# An antibody against a bacterial deaminase, side chain by side chain

The target is a Burkholderiaceae reactive intermediate/imine deaminase, or possibly one domain of it: MFPIERFNTTEKLSKAVASGSFIFVSGQVPDNAAASAYDQTLEAMHKVGKYLEVAGGNSSSMLLAVLFVKDLENLEEINRAWGDWLPAGVAPARACVQATPASSQFALQVFAVGQKAIMTGDAAASD

The starting binder is an antibody Fv: VH: EVQLVESGAEVKKPGSSVKVSCKASGGTFGNYYISWVRQAPGQGLEWMGRINIESGETRYAQKFQGRVTITADESTSTAYMELSSLRSEDTAVYYCARENASGPGSPFFYWGQGTTVTVSS VL: QSALTQPASVSGSLGQSVTISCTGTSSDIGRYFIASWYQQHPGKAPNLMIYDDVRLSGVSNRFSGSKSGNTASLTISGLQAEDEADYYCSSLLKNGNSVFGGGTKLTVL

The predicted pose of the binder on its target:
Amino acid sequence: MFPIERFNTTEKLSKAVASGSFIFVSGQVPDNAAASAYDQTLEAMHKVGKYLEVAGGNSSSMLLAVLFVKDLENLEEINRAWGDWLPAGVAPARACVQATPASSQFALQVFAVGQKAIMTGDAAASD
Amino acid sequence: EVQLVESGAEVKKPGSSVKVSCKASGGTFGNYYISWVRQAPGQGLEWMGRINIESGETRYAQKFQGRVTITADESTSTAYMELSSLRSEDTAVYYCARENASGPGSPFFYWGQGTTVTVSS
Amino acid sequence: QSALTQPASVSGSLGQSVTISCTGTSSDIGRYFIASWYQQHPGKAPNLMIYDDVRLSGVSNRFSGSKSGNTASLTISGLQAEDEADYYCSSLLKNGNSVFGGGTKLTVL
């Protein structure tokens, strides 16, 4: 059994949970609902990246992302922000679905799964 | 576990140069920045510059531009910081610190133990 | 002078709470301010405690980070003697440089 690390845990959820090499980031919403869908997307992805890094991963080690998009009219802006945030060549498995986030003022919510970066696990071989 | 181990303490004369090493272990060396941060006795932390280990690209704080050179040897997982034209006010503890190349805010997740450099006649 | 301003010192009594501020200059900091917090005991290297509002693994839940606009705050509740240390914030500036605040000496009374 791998130990479970929990980050910013409340009674209802943890903002991130890691076990073994896997990192699960709870659904992230933007902070500024008045911002454009582009800026809201960057804001949510910056939060995802922050939790991945604290748990030992990064934006290049994301495995899965589910984007819950409130209005499909915003999809072009959301995809543009996604592409600007994501490093080249490392896109995760992605699902993008129309859904109203529980915090209905926001353009989207992002649920992500990543893994700890490759820098773990090879220390003996390098020495 | 990522560990950063710095070279030993140095005593230098004014006008000379010092070169401090920082060897990374416990993970891969690539895809990271190594920053150098110094702390004079009784003073705060001062960022000097960074190197991207994979590309070799560097960035230096304006205060040190022209005196500091940061390099890396990926084959030995070692970064180096060289400070030239030393003065007494360069007496400090010099830390190396590792940051992820892609993280917003660029936090310093791992720190070396620090290298004391003393500049005196 | 730093783009990040911290108070030089703060103090609090055992069991109380203290808050340390870190304010960025708006021209240096872009639209989205992210600060990190480090604890440094005498003779030791700094230790990353808080990344924005997220605690690092092994950091007590007595430490929390928050922000409003260009001001980040580190709050330490239930003060203990071992919390007496220097605290630094850091961030990445628009020009690509990293910077530290001037540091805050926490005294536990």

At the starting site, the antibody lies against a helical stretch of the target bearing D39, H46, K50, Y51, E53 and V54. Light CDR-L1 meets D39 and H46, CDR-L2 gathers around K50 and reaches target E5 and N8, and heavy CDR-H3 meets E53. Every structure and binding outcome here comes from computation, with no experiment behind it.

Antibody residues are marked heavy or light and numbered sequentially along each chain. Each mutant is compared with the parent sequence, meaning the best design up to that point.

## CDR-H3 and CDR-L2 along the helix

Q: What happens when heavy P107I replaces a proline in CDR-H3?

A: The mutant underperforms in silico and is dropped. Heavy P107 has no steady contact with the target, yet with isoleucine the antibody cannot be placed reliably. The contacts do not explain this, though proline may help shape the loop.

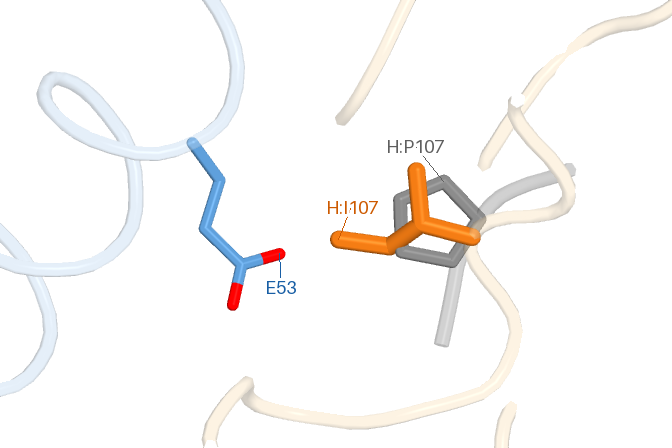
Heavy P107I near target E53, with the old side chain gray, the new one orange and the target blue. These views use one predicted model apiece and draw its polar contacts as dashes; the text counts only contacts that most of the models share.

Q: How does light D52L, a swap of aspartate for leucine in CDR-L2, fare?

A: The modelled interaction gets far weaker, so aspartate stays. Light D52 rests against target K50 and forms a salt bridge with it, while the mutant has no dependable pose. Leucine has a similar shape but no charge, which suggests that the charge is what matters.

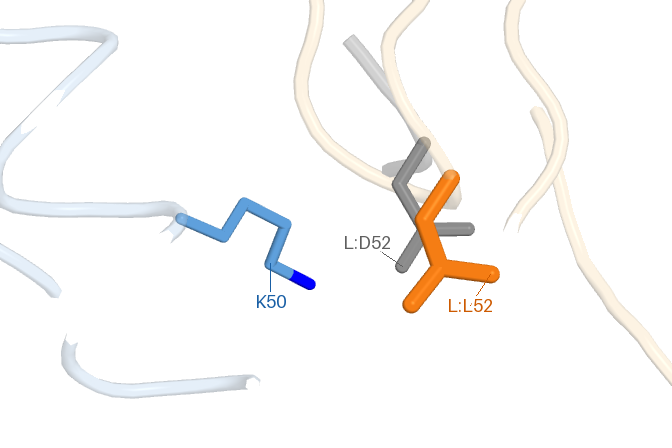
Light D52L beside target K50.

Q: Does heavy F108I, which removes an aromatic ring from CDR-H3, make a difference?

A: It performs about the same in silico, and the parent sequence stands. Neither side chain holds a steady target contact. The pose shifts, with heavy N100 and G103 losing target E53 and light S57 settling against target E5, and these effects may roughly cancel.

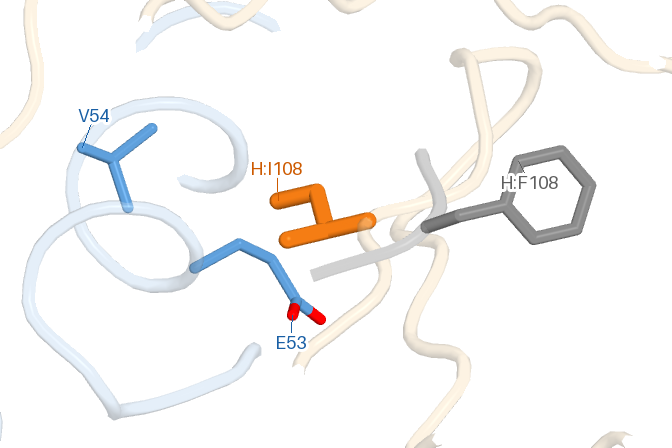
Heavy F108I with target E53 and V54.

Q: What about a larger side chain in CDR-L2, light L56W?

A: This mutant is expected to be a weaker binder and is set aside. Light L56 makes a nonpolar contact with target V54, and with tryptophan no convincing complex emerges. The double ring may be too bulky for the space.

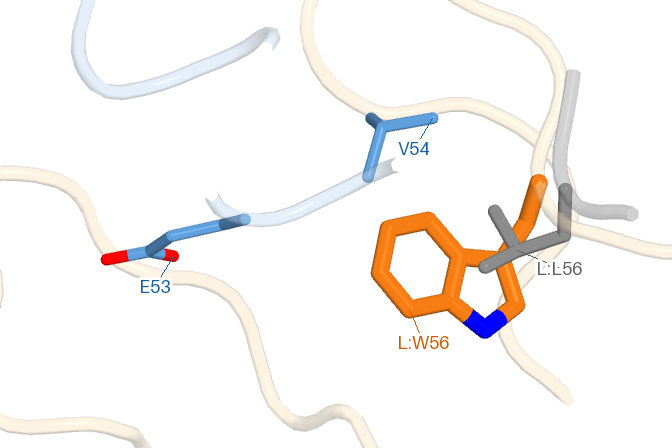
Light L56W with target E53 and V54.

Q: What do heavy G103Y in CDR-H3, light R31V in CDR-L1 and light D52Q in CDR-L2 do together?

A: The modelled interface deteriorates sharply, and none is kept. In the parent sequence, the heavy G103 backbone hydrogen-bonds to target E53, while light R31 and D52 form salt bridges with target D39 and K50. The mutant's placement is uncertain. Losing both charges is a plausible cause, but the changes cannot be separated.

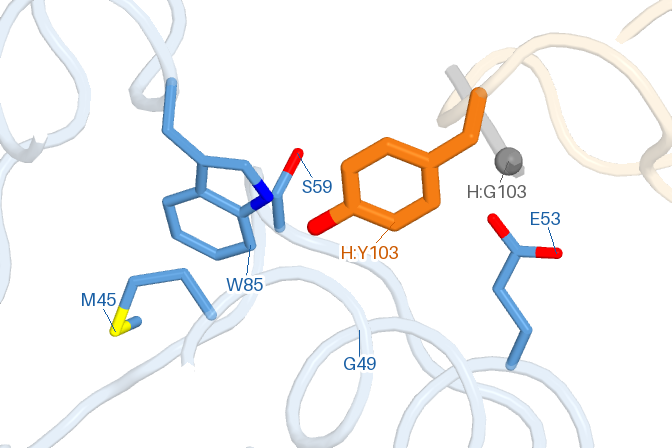
Heavy G103Y among target M45, G49, E53, S59 and W85.

## The light-chain loops

Q: How does the design respond to light I34Y in CDR-L1?

A: The modelled interface improves, and light Y34 enters the parent sequence. Isoleucine makes no lasting contact, whereas tyrosine lies against target H46, probably because its longer, flat side chain can reach the histidine ring. Elsewhere, heavy A101 meets target E53 as heavy N100 and G103 let go of it, and heavy F109 gains contact with target V54.

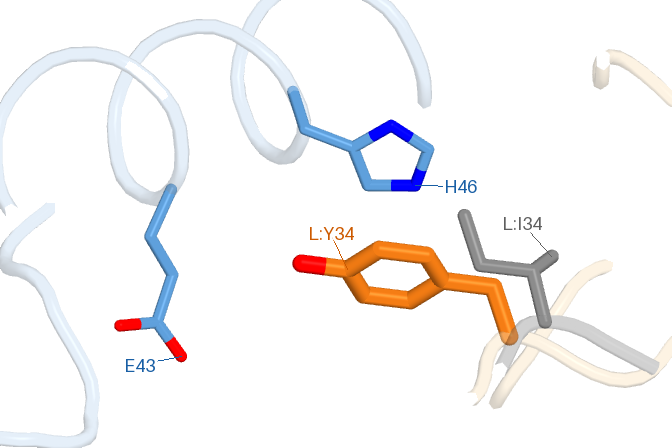
Light I34Y with target E43 and H46.

Q: And a tyrosine in CDR-L2, light D53Y?

A: It underperforms badly in silico and is discarded. Light D53 forms a salt bridge with target K50, and its backbone hydrogen-bonds to target N8. With tyrosine there is no reliable pose, perhaps because a large neutral ring both crowds the site and deprives the lysine of a partner.

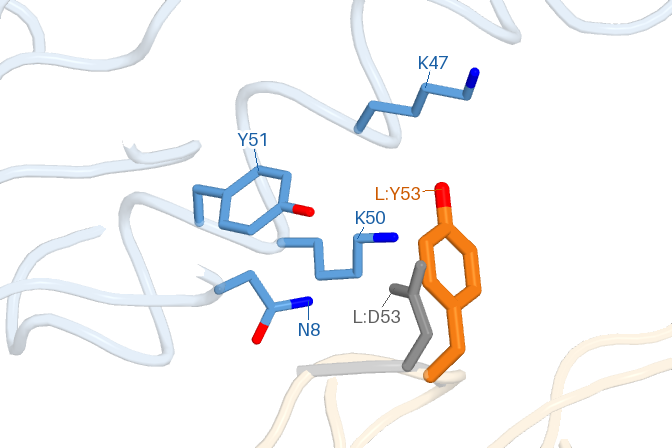
Light D53Y, laid onto the parent sequence's pose, with target N8, K47, K50 and Y51.

Q: What follows from combining light R31H and Y32R in CDR-L1 with light D52N in CDR-L2?

A: The mutant is expected to be a much weaker binder, so the parent sequence is unchanged. Light R31 pairs with target D39, light Y32 hydrogen-bonds to that residue's backbone and touches target E43, and light D52 pairs with target K50. The mutant cannot be positioned with confidence. Asparagine lacks the charge at light 52, as leucine and glutamine do, but the CDR-L1 changes may also contribute.

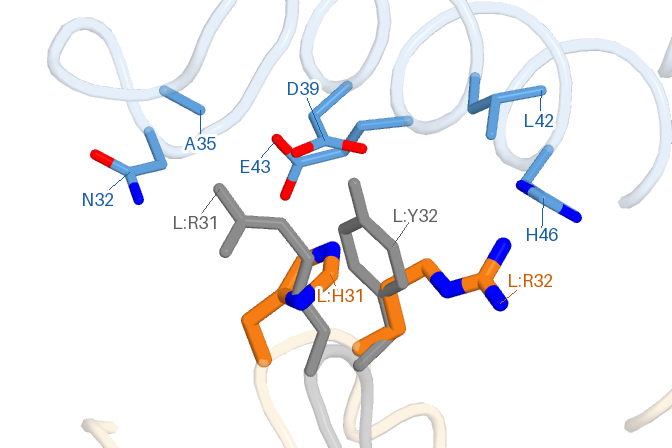
Light Y32R and R31H with target D39, L42, E43 and H46.

## The heavy-chain loops

Q: Where do heavy G27S and N31S in CDR-H1, together with heavy F109W in CDR-H3, take the design?

A: The mutant outperforms the parent sequence in silico, and all three changes carry forward. Heavy G27 only grazes target M119, while S27 lies against it with a hydrogen bond between their backbones. Heavy W109 keeps phenylalanine's contacts with target E53 and V54 and adds a hydrogen bond to E53, for which its ring NH is well suited. Heavy 31 has no steady contact before or after.

Heavy F29 and N100 also gain hydrogen bonds to target N58 and E53, respectively. Contacts lost include light Y51 with target V54 and light D53 with target N8. No single change can take the credit.

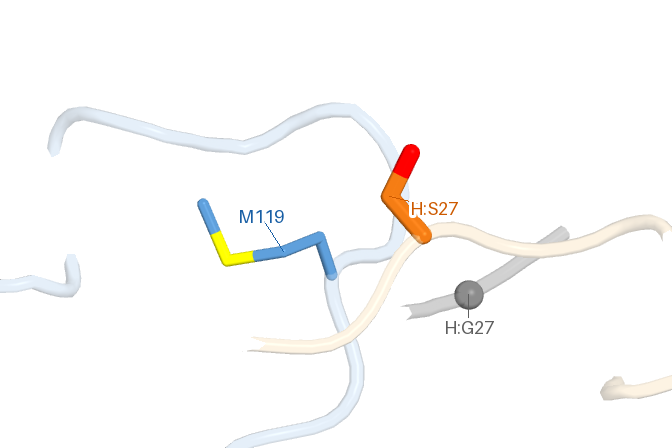
Heavy G27S beside target M119.

Q: What does a positive charge in CDR-H3, heavy W109K, do?

A: The modelled interaction gets weaker, and tryptophan remains. Lysine could in principle pair with target E53, but it finds no steady partner, and the ring's contacts with target E53 and V54 vanish. The pose shifts, restoring some light-chain contacts while heavy S27 loses target M119. A flexible chain seems a poor substitute for a broad ring here.

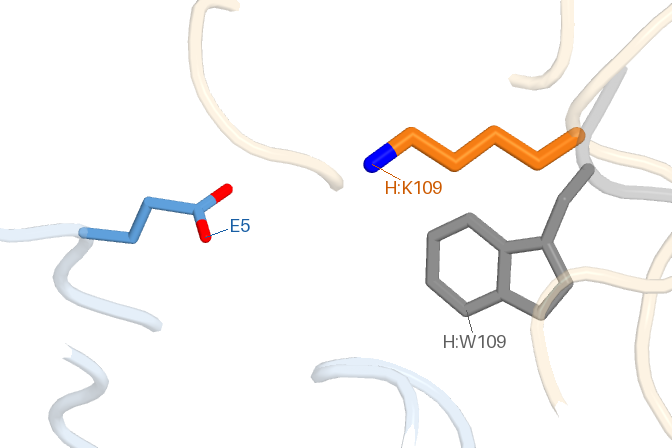
Heavy W109K near target E5, with the old binder laid onto the new pose.

## CDR-L2 and the adjoining framework

Q: What is the effect of light S57Y in CDR-L2?

A: The modelled interface is about as good as before, and the change is not adopted. In this parent sequence light S57 has no steady target contact, and tyrosine makes none either. Elsewhere, heavy T28 gains packing with target I118 as heavy S27 loses its packing with target M119.

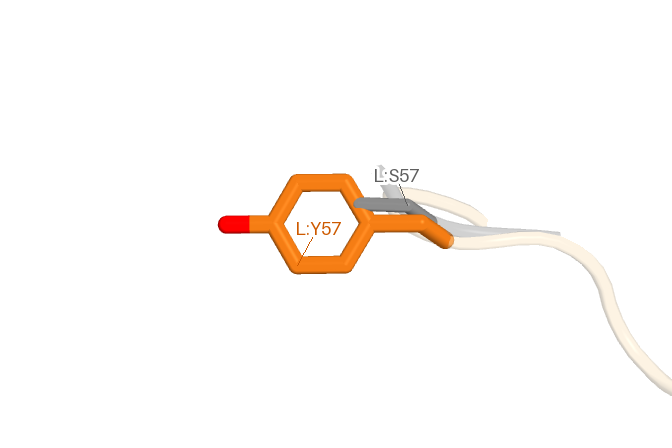
Light S57Y, with no target residue close enough to draw.

Q: How about light V54T, which exchanges a methyl for a hydroxyl in CDR-L2?

A: A far weaker binder is expected, so valine stays. Light V54 nestles against target K50, Y51 and V54, and the threonine mutant has no trustworthy pose. The two side chains are almost the same shape, so the likely cost is burying a polar group among nonpolar surfaces.

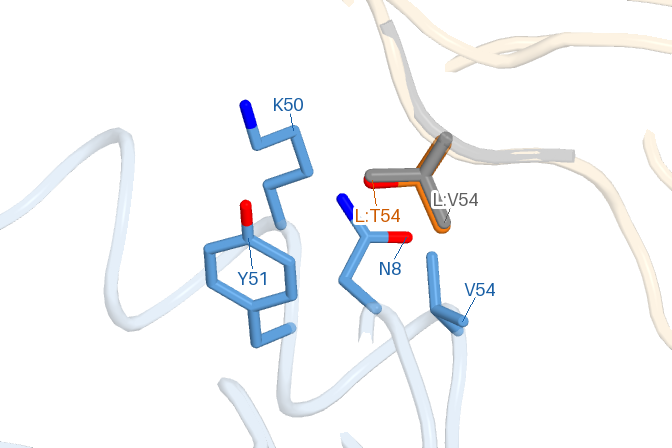
Light V54T, laid onto the parent sequence's pose, with target N8, K50, Y51 and V54.

Q: What comes of a framework change, light Y51N?

A: The modelled interface deteriorates greatly, and the change is rejected. Light Y51 lies across target K50 and E53, whereas asparagine leaves the complex poorly defined. It is probably too small and polar to cover the carbon stems of those charged side chains.

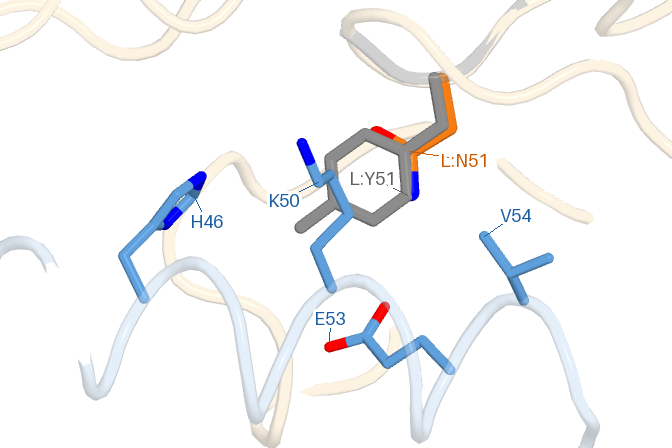
Light Y51N, laid onto the parent sequence's pose, with target H46, K50, E53 and V54.

## Both chains across the site

Q: How does heavy W109G, which removes a CDR-H3 side chain, compare?

A: It underperforms by a wide margin in silico and is not kept. Glycine cannot reproduce tryptophan's packing with target E53 and V54 or its side-chain hydrogen bond, and no reliable pose is found. Taken with the lysine mutant, this suggests that the position needs a large ring.

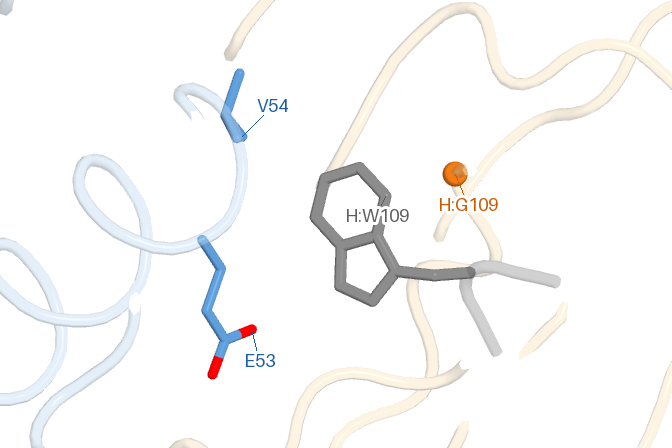
Heavy W109G with target E53 and V54.

Q: What if heavy F29L in CDR-H1 accompanies two reversions, heavy S27G and light Y34I?

A: The modelled interaction gets much weaker, and the parent sequence stands. Heavy G27 retains the backbone hydrogen bond to target M119 but loses the packing. Heavy L29 keeps target N58 and S61 and touches Q115, but gives up phenylalanine's contacts with S60 and A117, including the backbone hydrogen bond to A117. Light I34 no longer reaches target H46. Every side chain shrinks, so lost packing is a reasonable explanation, though each change's share is unknown.

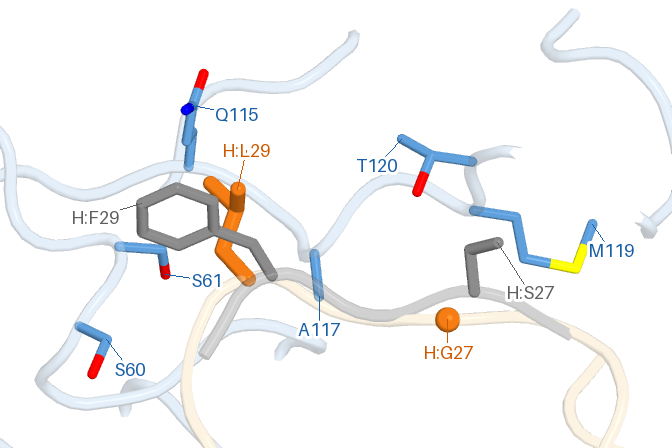
Heavy F29L and S27G with target S60, S61, Q115, A117, M119 and T120.

Q: What does a large aromatic residue do in CDR-L2, as light V54W?

A: The modelled interface deteriorates severely, and valine is retained. Valine fits against target K50, Y51 and V54, while the tryptophan mutant cannot be placed convincingly. Alongside the threonine result, this points to a spot that tolerates neither added polarity nor much extra bulk.

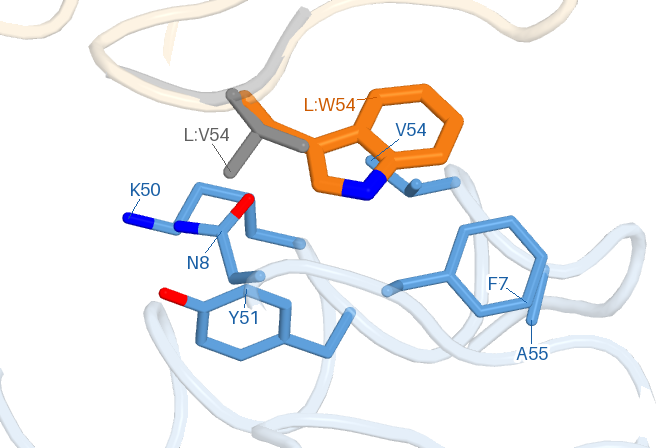
Light V54W, laid onto the parent sequence's pose, with target F7, N8, K50, Y51, V54 and A55.

Q: How does heavy G103K, from glycine to lysine in CDR-H3, turn out?

A: This mutant is expected to be a stronger binder and becomes the parent sequence. Glycine only brushes target W85. Lysine lies along target W85 and P87 and hydrogen-bonds to the backbone of D84 and W85. Its carbon chain plausibly suits the rings while its amino group suits the backbone carbonyls. Nearby, heavy S102 gains a hydrogen bond to target S60, and heavy N100 trades its bond to target E53 for a backbone bond to N58. Heavy F29 releases target N58 and meets Q115.

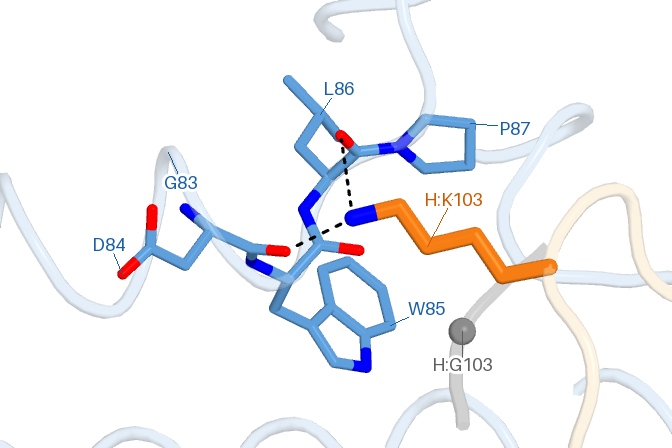
Heavy G103K with target G83, D84, W85, L86 and P87, the old binder laid onto the new pose.

## The whole interface

The best design carries light I34Y and heavy G27S, N31S, G103K and F109W. It far outperforms the starting antibody in silico, and its interface is predicted with confidence.

Its sequence is: VH: EVQLVESGAEVKKPGSSVKVSCKASGSTFGSYYISWVRQAPGQGLEWMGRINIESGETRYAQKFQGRVTITADESTSTAYMELSSLRSEDTAVYYCARENASKPGSPFWYWGQGTTVTVSS VL: QSALTQPASVSGSLGQSVTISCTGTSSDIGRYFYASWYQQHPGKAPNLMIYDDVRLSGVSNRFSGSKSGNTASLTISGLQAEDEADYYCSSLLKNGNSVFGGGTKLTVL

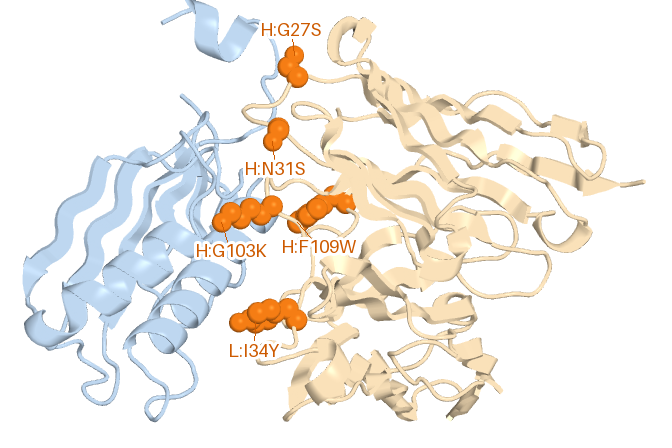
The whole final complex, with the target pale blue, the binder pale orange and side chains that differ from the start as orange spheres.

What, then, does this target want from a binder? Around target K50, the predictions favor negative charges at light 52 and 53, an aromatic ring at light 51 and a compact nonpolar side chain at light 54. Along the same helix, they favor tyrosine at light 34 against target H46 and a large aromatic residue at heavy 109 over target E53 and V54. Light R31 and Y32 engage target D39, although neither is changed alone.

Beyond the helix, the predictions favor a long hydrogen-bond donor, lysine, at heavy 103, reaching target D84, W85 and P87. They also favor heavy S27 and F29 against the target stretch from Q115 to M119, on the evidence of combined changes only.

The changes to avoid, by these predictions, are neutralizing the partners of target K50, making light 54 polar or bulky, removing the rings at light 51 or heavy 109, placing tryptophan at light 56 and swapping heavy P107 for isoleucine. The changes tried at heavy 108 and light 57 make little predicted difference.